The target is NADH dehydrogenase [ubiquinone] 1 beta subcomplex subunit 7.

Target sequence: MAEKREMKVTAQEMADARIPLNGRDYCAHLLIPLIKCRKETYYVPWKCKHEKHAWDKCEYDDFMSRVREKQRLQLQEKGHL

Starting minibinder: MTKEEKLKKLFKDYIKKQEEIEEEFVEFSEKKNPSMSGKEFFALMDKEMEEAFDEFFKKFIKVALE

All structures and outcomes here are computed predictions, and none has been checked by measurement.

## Step 1: Phe42 and Phe53

A binder with valine in place of Phe42 and isoleucine in place of Phe53 is predicted to bind less tightly than the starting design. Originally, Phe42 rests against the target's Pro20, Leu31 and Trp55, and Phe53 against its Pro45 and Trp46. The variant cannot be placed reliably, perhaps because smaller side chains underfill these hydrophobic patches.

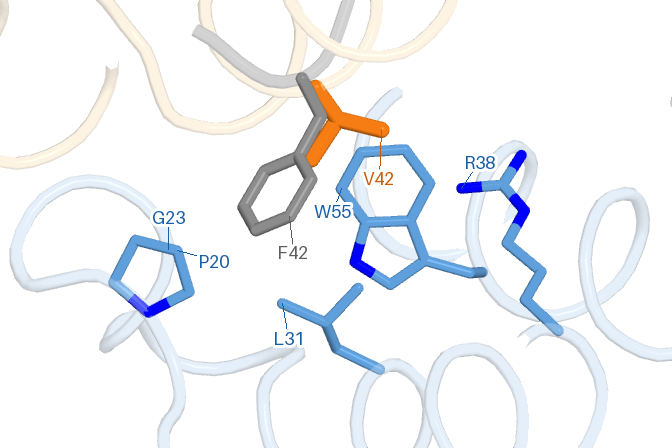
Valine (orange, new) in place of Phe42 (gray, old), with target Pro20, Leu31 and Trp55 (blue). The close-ups each come from a single predicted structure, whose polar contacts are dashed; the text follows the consensus of the predictions, so the two can differ.

## Step 2: Gln18 and Asn33

Introducing asparagine in place of Gln18 and methionine in place of Asn33 greatly improves predicted binding, and both are carried forward. Asn18 still lies against target Tyr43 but gives up glutamine's packing with target Tyr42 and hydrogen bond to its backbone. Position 33 hardly engages the target either way. Binder Tyr14, Glu22 and Ser29 gain packing against target Tyr42, Tyr43 and Leu21, respectively. The first helix may seat better, though neither substitution can be credited separately.

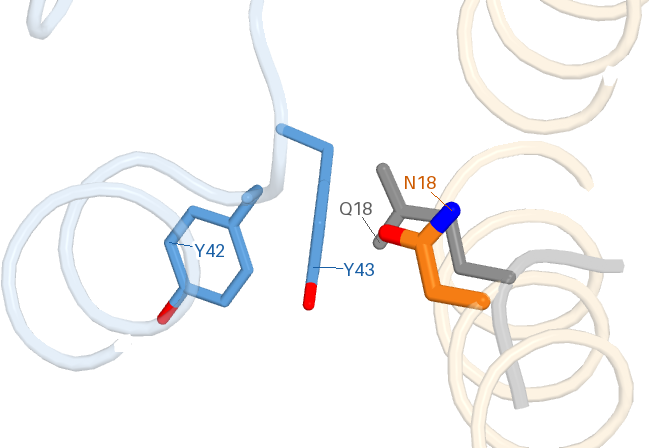
Asparagine in place of Gln18, with target Tyr42 and Tyr43.

## Step 3: Ile15, Met36 and Phe42

With valine in place of Ile15, tyrosine in place of Met36 and methionine in place of Phe42, the binder's hold is expected to loosen. Positions 15 and 36 keep their contacts. Phe42 spans target Pro20, Gly23, Leu31 and Trp55, whereas methionine retains only Trp55, a plausible source of the loss.

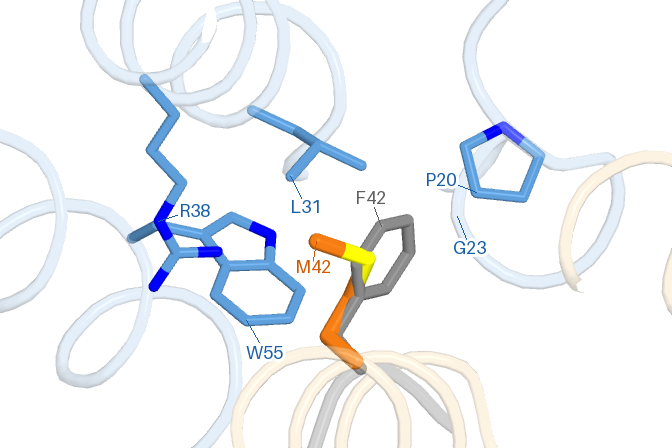
Methionine in place of Phe42, with target Pro20, Gly23, Leu31 and Trp55.

## Step 4: Ser35, Met36 and Met49

Given aspartate in place of Ser35, tyrosine in place of Met36 and histidine in place of Met49, the model expects diminished binding. Position 35 still has no lasting partner, the backbone at 36 still hydrogen-bonds to target Asn22, and 49 still meets target Tyr43. These contacts do not explain the decline.

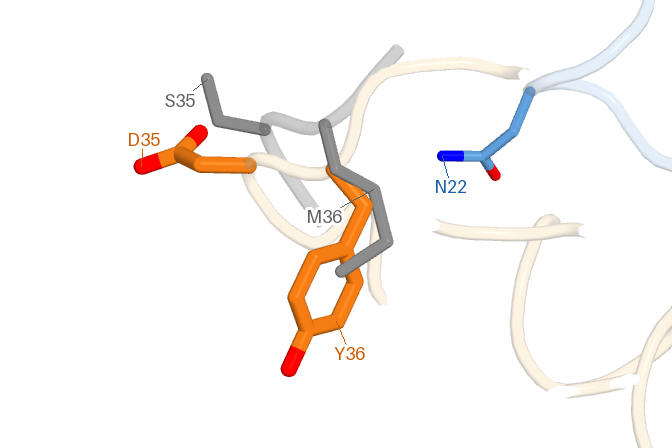
Tyrosine in place of Met36 and aspartate in place of Ser35, with target Asn22.

## Step 5: Ile15, Gly38 and Lys39

Against the best design so far, valine in place of Ile15, alanine in place of Gly38 and leucine in place of Lys39 give stronger computed binding. All three are kept. Val15 preserves the contact with target Tyr42. In the second helix, Ala38 settles against target Trp55, which glycine only grazes. Leu39 trades a salt bridge to target Asp56 for packing against Trp55, Asp56 and Glu59. Covering the tryptophan with nonpolar groups probably helps, as may a new salt bridge between binder Glu23 and target Arg18.

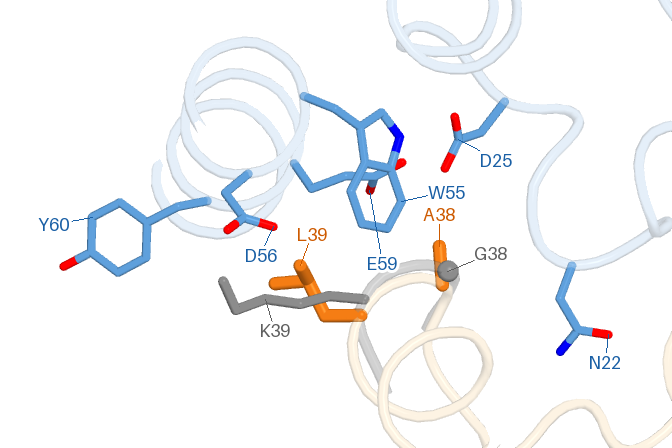
Leucine in place of Lys39 and alanine in place of Gly38, with target Trp55, Asp56 and Glu59.

## Step 6: Thr2, Ala38 and Phe42

With serine in place of Thr2, glycine in place of Ala38 and methionine in place of Phe42, the binder is predicted to bind far worse. Position 2 stays off the interface. Gly38 only brushes target Trp55, and Met42 again loses target Pro20, Gly23 and Leu31, so the two probably weaken the same hydrophobic cluster.

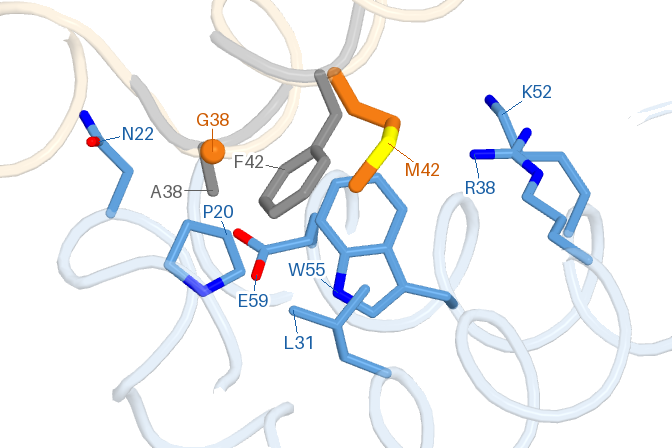
Methionine in place of Phe42 and glycine in place of Ala38, with target Pro20, Leu31 and Trp55.

## Step 7: Asn18 and Phe41

A variant with isoleucine in place of Asn18 and tyrosine in place of Phe41 is expected to bind less tightly than the best design so far. Ile18 adds target Tyr42 to its contacts, and Tyr41 retains target Pro20 and Asn22. The cost may lie elsewhere: binder Ser29 and Glu30 lose packing with target Leu21, and Phe42 with target Gly23.

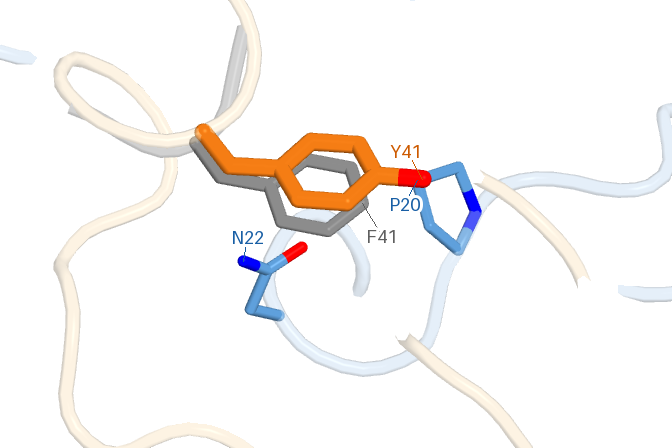
Tyrosine in place of Phe41, with target Pro20 and Asn22.

## Step 8: Asn18, Ala38 and Leu39

Putting lysine in place of Asn18, asparagine in place of Ala38 and lysine in place of Leu39 severely impairs modelled binding. Beforehand, Asn18 meets target Tyr43, while Ala38 and Leu39 cover target Trp55. Charged or polar replacements may suit those rings poorly, but no dependable complex emerges to check this.

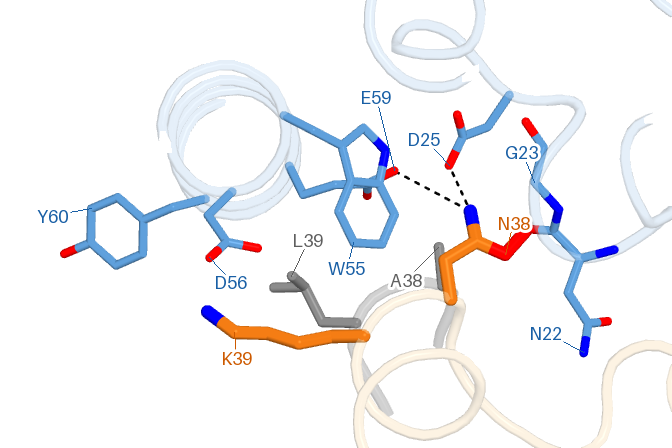
Asparagine in place of Ala38 and lysine in place of Leu39, with target Trp55, Asp56 and Glu59.

## Step 9: Tyr14, Ala38 and Phe41

With methionine in place of Tyr14, serine in place of Ala38 and asparagine in place of Phe41, the predicted hold loosens sharply. Met14 loses the hydrogen bond to target Tyr42's backbone and scarcely reaches that residue. Binder Asn41 and Phe42 both lose target Pro20. Ser38 adds hydrogen bonds to target Glu59 and the Asn22 backbone, apparently too little compensation.

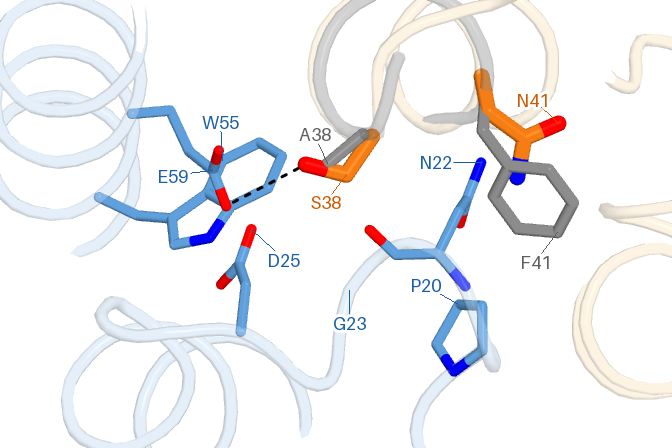
Serine in place of Ala38 and asparagine in place of Phe41, with target Pro20, Asn22, Trp55 and Glu59.

## Step 10: Phe42 and Phe53

Given arginine in place of Phe42 and lysine in place of Phe53, the model expects greatly diminished binding. It finds no convincing arrangement of the pair. The phenylalanines cover the patches around target Trp55 and Trp46, where burying charges would presumably carry a heavy desolvation cost.

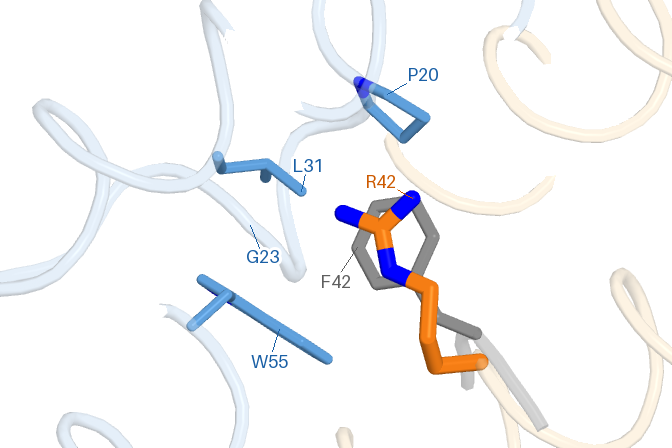
Arginine in place of Phe42, overlaid on the earlier design's pose, with target Pro20, Gly23, Leu31 and Trp55.

## Step 11: Glu23, Val26 and Phe42

Compared with the best design so far, aspartate in place of Glu23 and leucine in place of both Val26 and Phe42 give weaker predicted binding. Asp23 keeps the salt bridge to target Arg18, and Leu26 now leans on that arginine. Leu42 reaches only target Trp55, suggesting that hydrophobicity without the ring's breadth is insufficient. Binder Met36 also loses its backbone hydrogen bond to target Asn22.

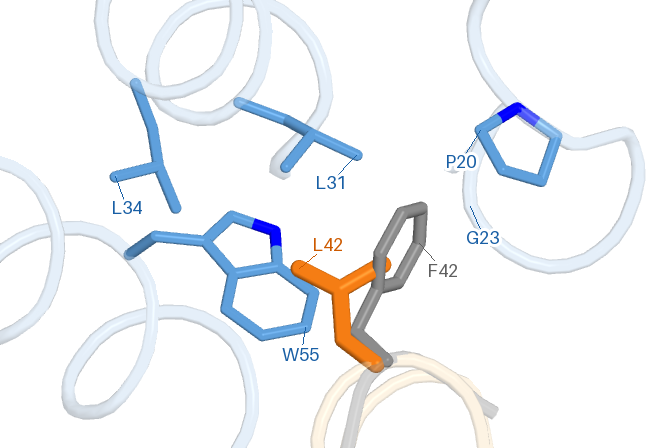
Leucine in place of Phe42, with target Pro20, Leu31 and Trp55.

## Step 12: Ala38, Phe42 and Phe53

With tryptophan in place of Ala38, aspartate in place of Phe42 and isoleucine in place of Phe53, modelled binding is far worse. Trp38 takes over target Pro20 and Leu31 from position 42, while Asp42 forms salt bridges to target Arg38 and Lys52. Ile53 loses target Trp46, which binder Phe57 picks up. The new contacts seem a poor exchange for the phenylalanines.

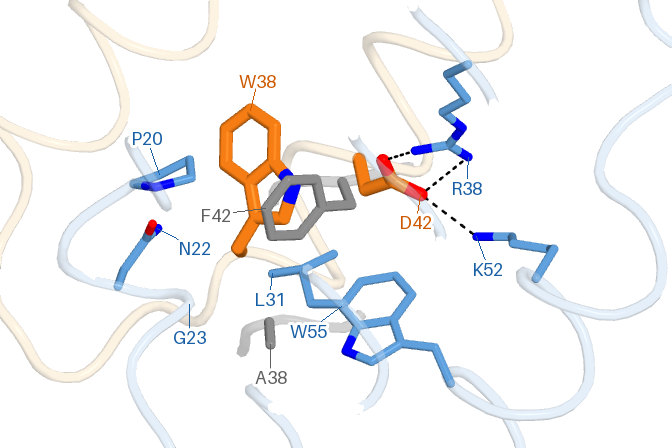
Tryptophan in place of Ala38 and aspartate in place of Phe42, with target Pro20, Leu31, Arg38, Lys52 and Trp55.

## Step 13: Glu30 and Ser37

A binder with tryptophan in place of both Glu30 and Ser37 is predicted to bind less tightly. Position 30 leaves target Leu21 for Glu59 and Phe63, while 37 remains without a stable partner. The binder shifts, and its new contacts apparently fail to offset losses at target Tyr42, Arg18 and Pro20.

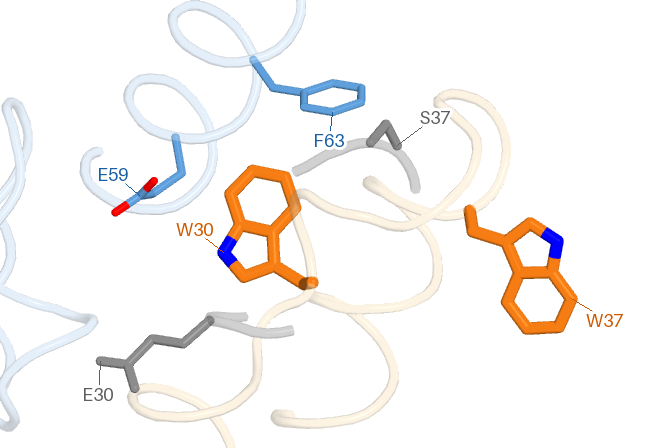
Tryptophan in place of Glu30 and Ser37, with target Glu59 and Phe63 and the old binder overlaid on the new pose.

## Step 14: Phe42 and Met49

Introducing methionine in place of Phe42 and histidine in place of Met49 impairs computed binding. His49 stays against target Tyr43, while Met42 again keeps only target Trp55. The lost ring is a likely cause, though histidine may contribute.

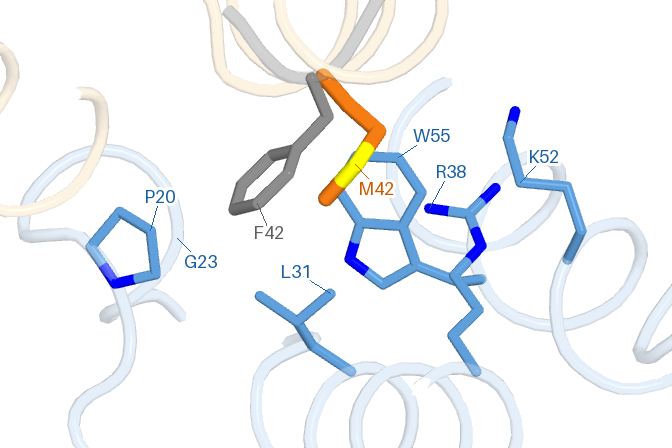
Methionine in place of Phe42, with target Pro20, Gly23, Leu31 and Trp55.

## Step 15: Phe25, Phe41 and Phe53

With lysine in place of Phe25, threonine in place of Phe41 and methionine in place of Phe53, the binder's hold is expected to loosen greatly. Position 25 loses its glancing contact with target Pro20. Thr41 exchanges packing against target Pro20 and Asn22 for a hydrogen bond to Asn22, and Met53 loses target Val44. Removing three rings probably leaves too little nonpolar surface buried.

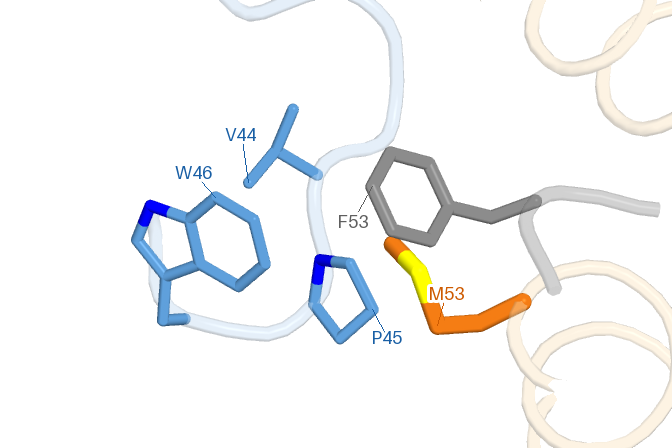
Methionine in place of Phe53, with target Val44, Pro45 and Trp46.

## Step 16: Asn18, Phe41 and Phe53

Given serine in place of Asn18, glutamine in place of Phe41 and lysine in place of Phe53, the model expects much weaker binding. The replaced residues lie against target Tyr43, Pro20 and Trp46, respectively. The variant's placement is too uncertain to read contacts from, but lost aromatic packing is a reasonable suspect.

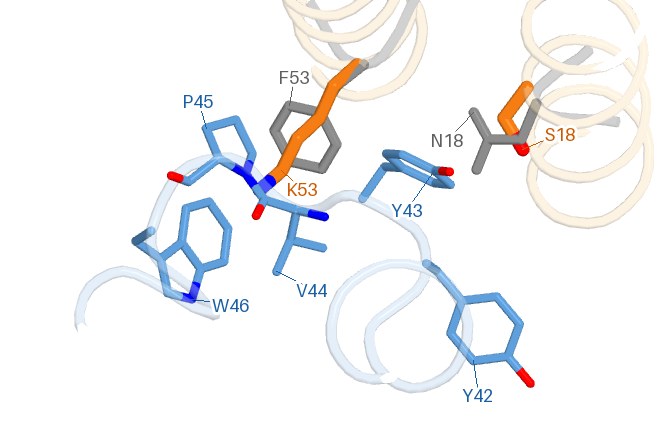
Lysine in place of Phe53 and serine in place of Asn18, overlaid on the earlier design's pose, with target Tyr42 through Trp46.

## What the target wants

The best design overall comes from step 5 and is predicted to bind far better than the start, with a confidently modelled interface. It carries Val15, Asn18, Met33, Ala38 and Leu39.

Final sequence: MTKEEKLKKLFKDYVKKNEEIEEEFVEFSEKKMPSMSALEFFALMDKEMEEAFDEFFKKFIKVALE

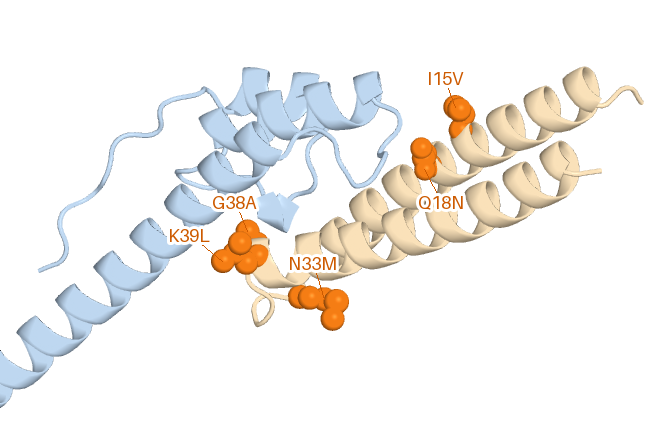
The final complex, with the target pale blue, the binder pale orange and side chains that differ from the start as orange spheres.

Because substitutions always come in groups, preferences at single positions are inferences. The predictions favor three phenylalanines on the binder's second helix: Phe41 against target Pro20 and Asn22, Phe42 across Pro20, Gly23, Leu31 and Trp55, and Phe53 on the Val44 to Trp46 loop. They also favor nonpolar cover for target Trp55, with a small alanine at 38 and leucine at 39.

On the first helix, the favored design meets target Tyr42 with Phe11, Tyr14 and Val15, and target Tyr43 with Asn18 and Glu22. Salt bridges join binder Glu23 to target Arg18 and binder Asp46 to target Arg38.

The predictions argue against aliphatic, polar or charged replacements for the three phenylalanines, even where new hydrogen bonds or salt bridges appear, and against adding bulky tryptophans at 30 and 37 together.